# Side-chain requirements of a minibinder against a Lactobacillaceae DUF2513 protein

The surface covered by the binder consisted of a patch of largely hydrophobic strand residues and the loops beside it. It belonged to a DUF2513 domain-containing protein from Lactobacillaceae, and the 77-residue minibinder lay across it with two helices. All structures and changes in binding described here came from computation, and none was measured.

Target sequence: MKLDHDCVRAILIWVESNVPVGNPRYTDELIDDLKSKWTEAEIIYCVAQLGEANLLDGGAVIQGGAIVINQVNKLTWKGHEYLDNIRDDGIWKETKATVFSKVGNASLSIISSLAAKLIETKLGL

Starting binder: NPEIARLKAILKVLKIENKALYKIRQLLRAHPDEYPDLATPENLAAIEARLNDLFQQAKETAARVRELEAQQRQQQQ

In silico complex, binder last:
Amino acid sequence: MKLDHDCVRAILIWVESNVPVGNPRYTDELIDDLKSKWTEAEIIYCVAQLGEANLLDGGAVIQGGAIVINQVNKLTWKGHEYLDNIRDDGIWKETKATVFSKVGNASLSIISSLAAKLIETKLGL
Amino acid sequence: NPEIARLKAILKVLKIENKALYKIRQLLRAHPDEYPDLATPENLAAIEARLNDLFQQAKETAARVRELEAQQRQQQQ
């Protein structure tokens, strides 16, 4: 399953906004809020990948296409850093357009670097 | 494969325990004054530690299932 970068962004925003310190939530609440745009399978895949990439404290354990255990605790430092680069809707739209027009897809690291460069440009740096 | 079946059964048990324990944690956090002997800092910390341990056990067990399934497919070729 491909990693949907819009879904990844939405999950990070959701976790920052909805998971208070010391009150971890199941992905059920996350899924309910995001299911209008992505399937449950797409959302859980993104949660699992974000956990493996250490952008999210938690993740999902999947076996045979089914969720065994999932938890969403907080963004890690890396998760906050990534989100800060891509948070702005204008920066995100321009970053995606650049990626799509040139290569079709990119890693989270490349996406973050492109977004950071766009931010620098807008600040006159 | 009986080991694969055994590990999958363990995953099912871990899932059940996690779901029950999560609900207990949510109840105690939402209503601490109704459960003062259970909603202690010590018990809440122990519940949190157990939830994290269940996640780690499920992660390890699922990885072992994938490894064994890959070995089984390779032996059939």

The target's strands contributed A60 to Q63 and I67 to I69, and its loops contributed G22 to Y26, G58, G59, Q71 and N73. Each round mutated the running best, initially the starting binder, and was judged against it.

## 1. Positions 11 and 52

The first round changed L to V at position 11 and N to Q at position 52. In helix 1, L11 had rested against target Q63 and V68; in helix 2, N52 had hydrogen-bonded to target Q71. The pair was predicted to impair binding, and no reliable pose emerged. Valine may have been too short or glutamine too long, but their effects could not be separated.

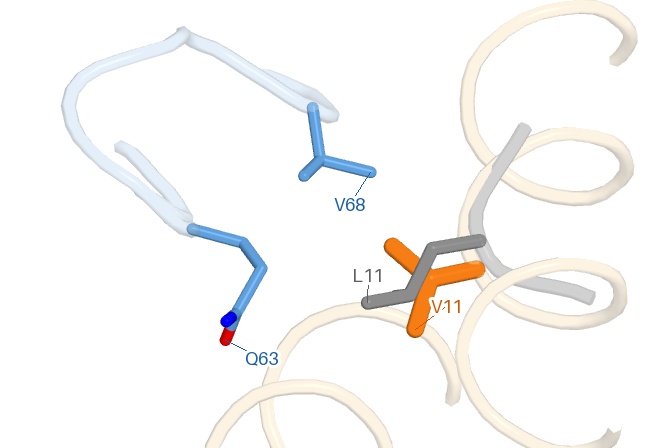
L to V at position 11, with the old side chain in gray, the new in orange, and target Q63 and V68 in blue. In every panel, a dashed line is a polar contact in that particular model; the text follows the consensus of the predictions, so the two can differ.

## 2. Positions 26 and 66

Q to D at position 26 was combined with R to A at position 66. Q26, in helix 1, had no steady partner, while R66, in helix 2, grazed target I62 and Q63. Predicted binding stayed about the same, and neither mutation was kept. D26 lay near the like charge of target E29, and A66 made no steady contact. Neither original side chain seemed essential.

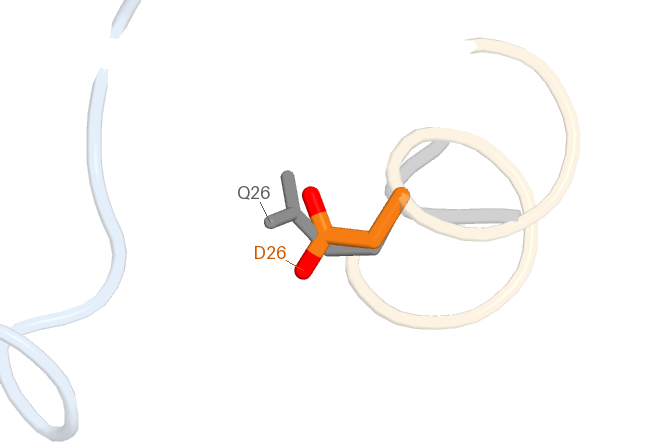
Q to D at position 26, with no target residue near enough to draw.

## 3. Position 25

R to N at position 25 replaced a helix 1 arginine that hydrogen-bonded to the backbone of target P24. The mutation was predicted to impair binding. The variant could not be placed with confidence, but at this stage the binder may have needed arginine's reach to hold the loop.

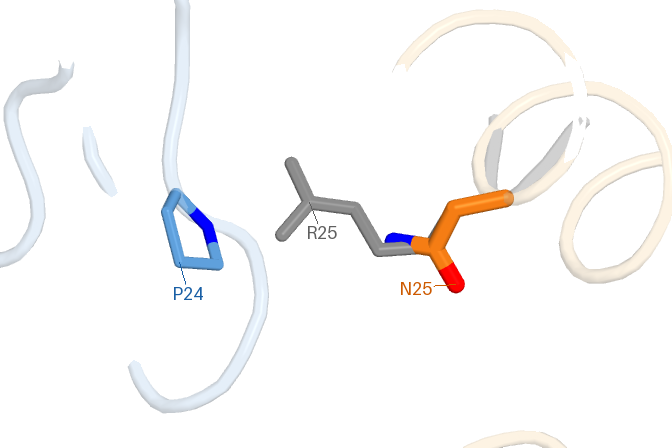
R to N at position 25, beside target P24.

## 4. Positions 29 and 62

This round made R to K at position 29, in helix 1, and A to V at position 62, in helix 2. R29 had brushed target G22, N23 and P24, and A62 had lightly touched target V61 and Q63. Little change in binding was predicted, so the running best stood.

K29 had no steady contact, while V62 packed against target V61. Binder E48 gained a salt bridge and N52 a hydrogen bond to target R25, and binder R66 bonded to the backbone of target I62. These gains may have been offset, since binder Y22 lost its bond to target Y26 and binder V65 left target Q63.

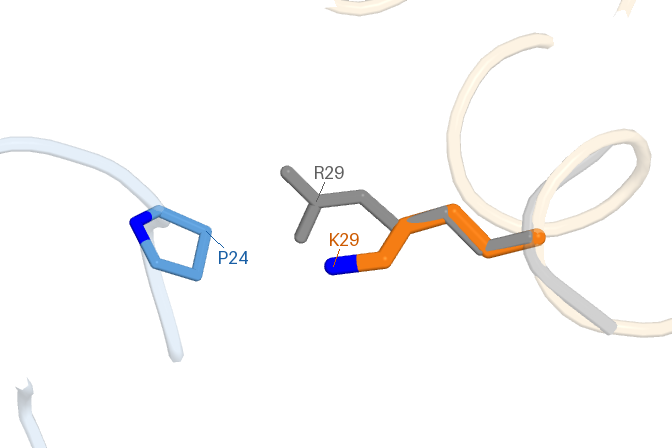
R to K at position 29, near target P24.

## 5. Position 55

F to M at position 55 removed a helix 2 ring that covered target G58, G59, A60, V61, I69 and Q71. Impaired binding was predicted, without a dependable pose. Glycines leave the backbone exposed, and a flat ring probably suited that surface better than a flexible chain.

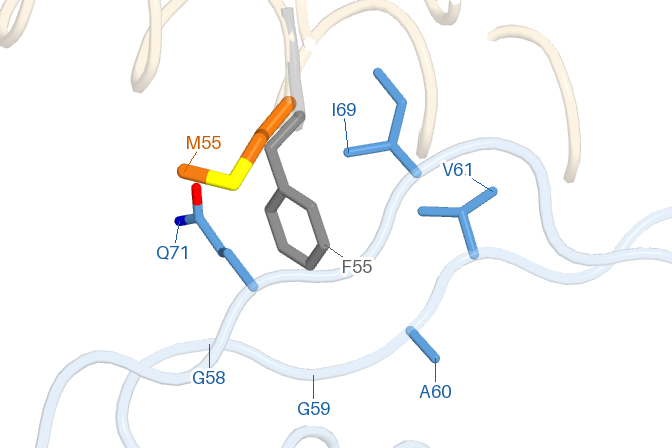
F to M at position 55, with target G58 to V61, I69 and Q71.

## 6. Position 16

I to S at position 16 altered a helix 1 residue with no lasting target contact. Predicted binding was essentially unchanged, and the mutation was set aside. This fitted a position outside the interface, although the variant's pose was uncertain.

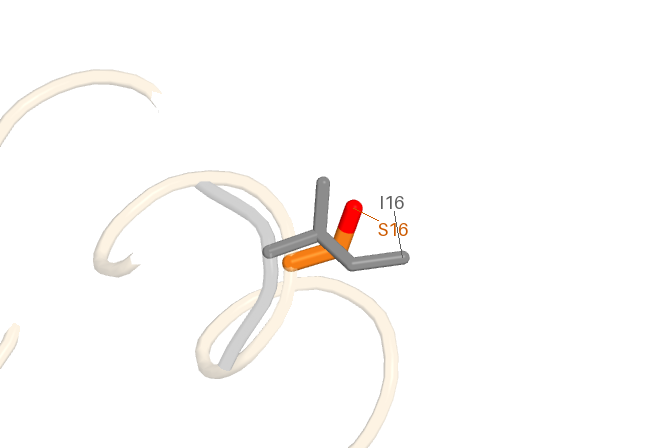
I to S at position 16, with no target residue within drawing range.

## 7. Positions 11 and 62

L to E at position 11 accompanied A to L at position 62. L11 had packed against target Q63 and V68, whereas A62 only skimmed target V61 and Q63. Together they were predicted to impair binding, and the pose was unresolved. A charge beside target V68 may have been costly, or leucine may have crowded the strand.

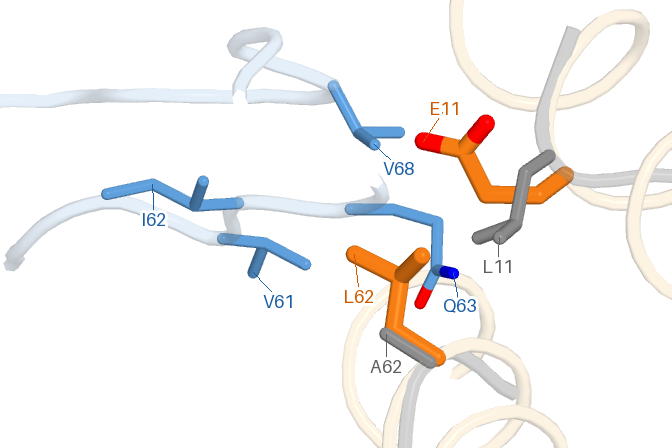
L to E at position 11 and A to L at position 62, with target V61, I62, Q63 and V68.

## 8. Position 25

R to T at position 25 again replaced the arginine bonded to the backbone of target P24. Threonine was predicted to impair binding and gave no trustworthy pose. Like asparagine, it was perhaps too short to secure the loop in this version of the interface.

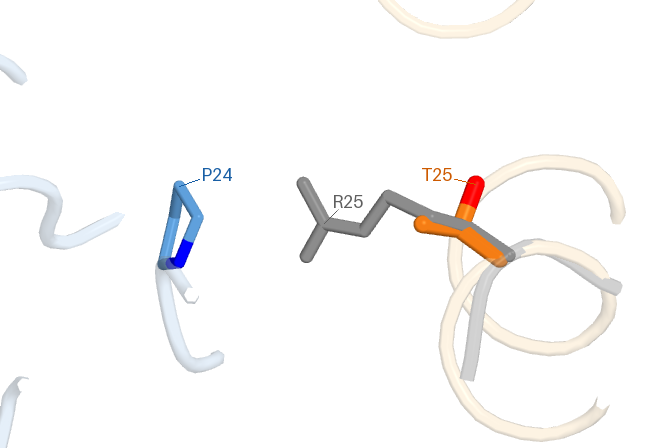
R to T at position 25, beside target P24.

## 9. Position 29

R to E at position 29 reversed a charge at the fringe of target G22, N23 and P24. The prediction was for impaired binding, with no settled pose. Such light contacts did not explain the result, though the tolerance of lysine in round 4 suggested that negative charge was unwelcome here.

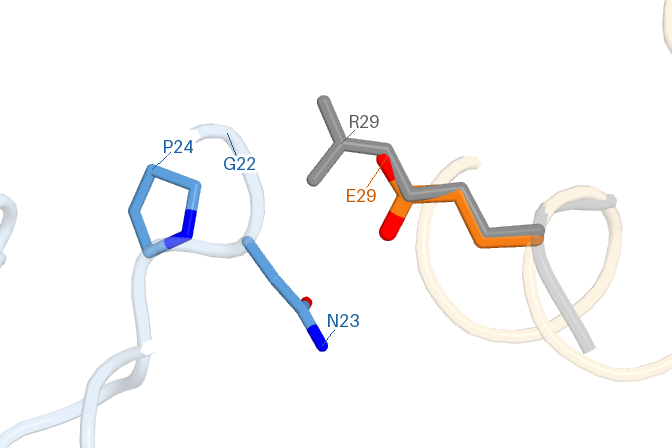
R to E at position 29, with target G22, N23 and P24.

## 10. Positions 22 and 51

Y to D at position 22 was paired with L to H at position 51. Y22, in helix 1, had lain against target R25 and Y26 and bonded to the latter's backbone; L51, in helix 2, just reached target Q71. The combination was predicted to impair binding and could not be reliably positioned. Loss of the aromatic packing was a plausible cause, but histidine may have contributed.

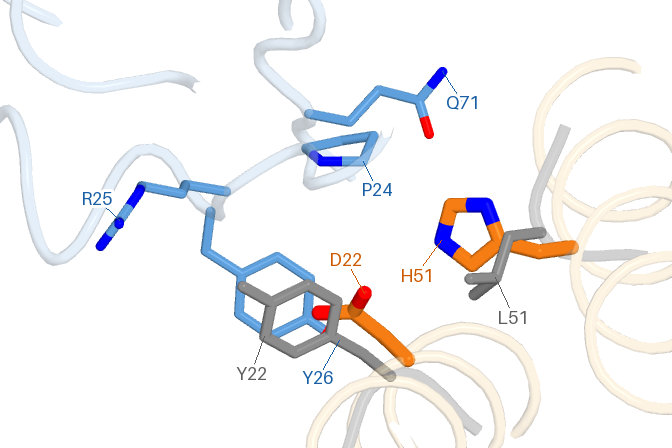
Y to D at position 22 and L to H at position 51, with target P24, R25, Y26 and Q71.

## 11. Position 66

R to D at position 66 exchanged the arginine that grazed target I62 and Q63 for a short acid. This was predicted to improve binding, and the variant became the running best.

D66 hydrogen-bonded to target Q63, whose amide is a suitable donor for a carboxylate. Elsewhere, binder A30 met target P24, the backbone of binder L51 bonded to target Q71, and binder K59 formed a salt bridge with target E52. Binder Y22 and R25 lost their bonds to the target backbone. The benefit may therefore have involved a wider resettling of the helices.

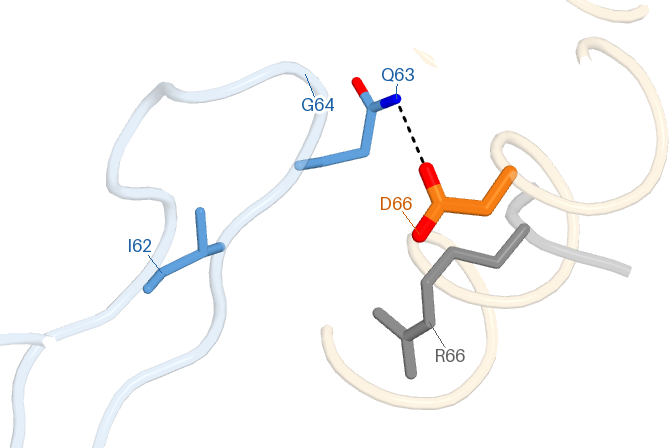
R to D at position 66, with target I62, Q63 and G64.

## 12. Position 66

D to N at position 66 neutralized the residue now bonded to target Q63. The amide was predicted to impair binding, so D66 stayed. N66 kept the hydrogen bond, but binder A30 parted from target P24 and binder K59 from target E52. The bond alone thus seemed insufficient, and the charge may have mattered indirectly.

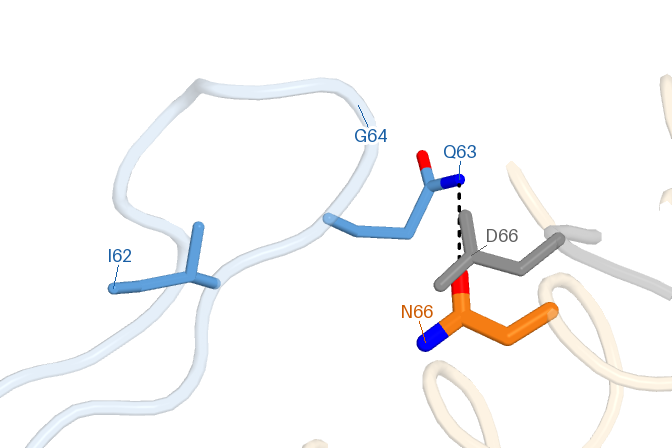
D to N at position 66, with target I62, Q63 and G64.

## 13. Positions 48 and 51

Helix 2 received E to V at position 48 and L to M at position 51. E48 had lacked a steady partner, and L51 had bonded through its backbone to target Q71. The pair was predicted to improve binding greatly, and both were carried forward.

V48 and M51 both packed against target P24, and M51 also against target Q71. Binder N18 gained hydrogen bonds and packing with target Y26, while binder A30 left target P24 and binder F55 left target A60. Nonpolar cover for the proline ring probably helped, although neither mutation could be credited alone.

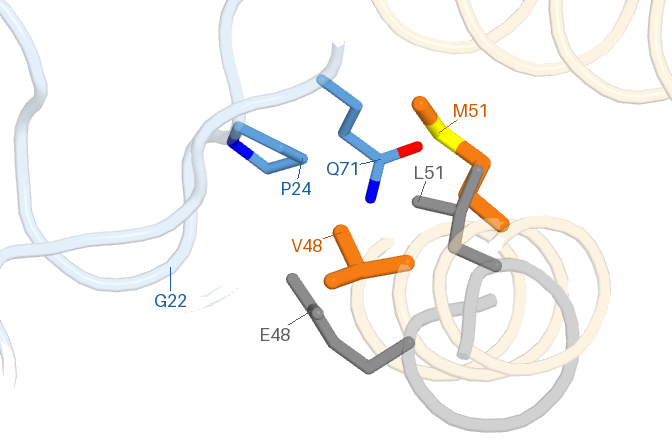
E to V at position 48 and L to M at position 51, with target G22, P24 and Q71.

## 14. Positions 29 and 55

R to S at position 29 came with F to Y at position 55. By now R29 bonded to and packed against target N23, while F55 covered target G58, G59, V61, I69 and Q71. Predicted binding held roughly level, and the running best was retained.

Y55 preserved the ring's contacts and added hydrogen bonds to the backbone of both glycines. S29 made no steady contact, and binder R25 lost its bond to target N23. A gain at one site may have balanced a loss at the other.

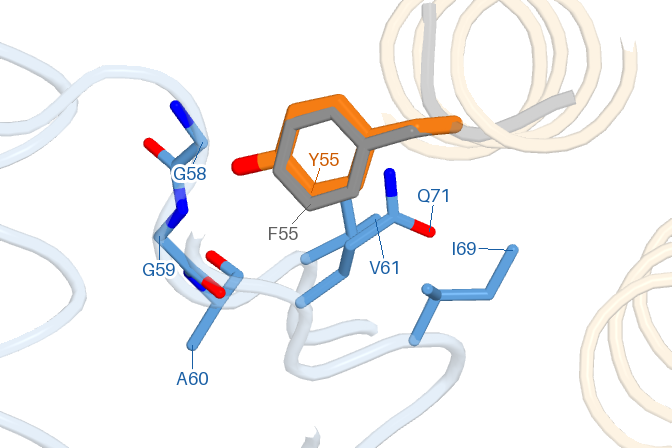
F to Y at position 55, with target G58 to V61, I69 and Q71.

## 15. Positions 15 and 18

Helix 1 received K to R at position 15 and N to E at position 18. K15 had bonded to the backbone of target I67 and leaned on V68. N18 had bonded to target Y26 and Q71 and packed against Y26 and I69. These mutations were predicted to impair binding severely, leaving no credible pose. A carboxylate in the enclosed asparagine site may have been poorly tolerated, though the bulkier arginine could also have been responsible.

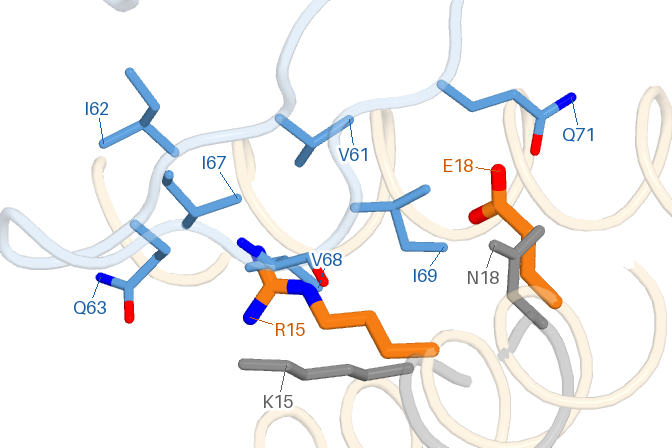
K to R at position 15 and N to E at position 18, with target V61 to Q63, I67 to I69 and Q71.

## 16. Positions 25 and 54

R to N at position 25 was combined with L to F at position 54. Binder R25 had bonded to the backbone of target G22 and both bonded to and packed against target N23. L54, in helix 2, scarcely reached target I69. Improved binding was predicted, and both mutations were kept.

N25 hydrogen-bonded to target N23, and binder R29 took over the bond to target G22. F54 remained marginal to target I69, and binder N18 lost its packing against target Y26. The contacts did not clearly explain the gain. In contrast to round 3, the loop now had support from binder V48 and M51, which may have made a short residue acceptable, but the role of F54 was not isolated.

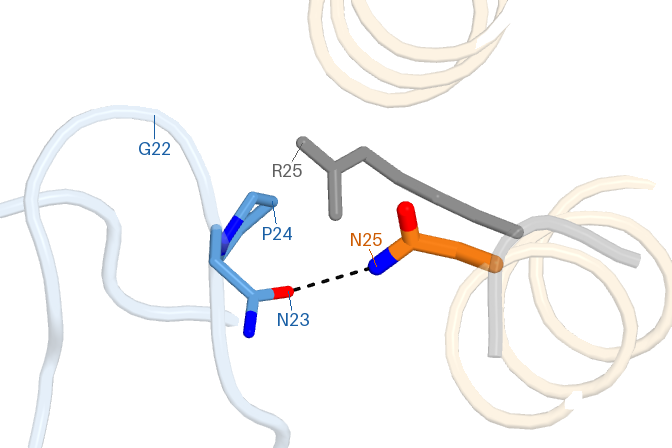
R to N at position 25, with target G22, N23 and P24.

## What the target wants from a binder

The best design overall came from round 16 and was predicted to bind far better than the start. It carried N25, V48, M51, F54 and D66, and its interface was modelled with confidence.

Final binder: NPEIARLKAILKVLKIENKALYKINQLLRAHPDEYPDLATPENLAAIVARMNDFFQQAKETAARVDELEAQQRQQQQ

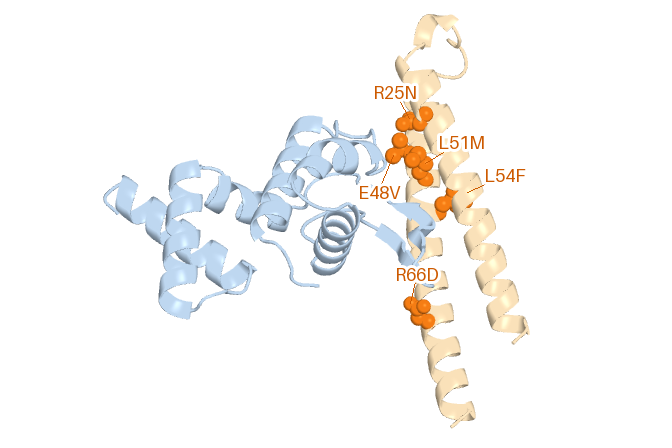
The final complex, with the target in pale blue, the binder in pale orange, and side chains that differ from the start as orange spheres.

Over the strands and adjoining glycines, the predictions favored an aromatic ring at binder position 55, supported by A58 against target V61 and I69 and by L11 against target V68. At the neighboring loop, they favored binder Y22 against target R25 and Y26, and the nonpolar pair V48 and M51 around target P24.

Polar residues completed the modelled interface. Binder K15 bonded to the backbone of target I67, N18 to target Y26 and Q71, and N52 to target Q71 and N73. Binder N25 and R29 held target N23, while the acids D66 and E69 engaged target Q63.

Single mutations argued against methionine at binder position 55, an acid at 29, neutralizing D66, and shortening position 25 in the starting interface. Changes at 11, 15, 18, 22 and 52 were disfavored only in pairs, so the predictions supported keeping those residues with less certainty about each.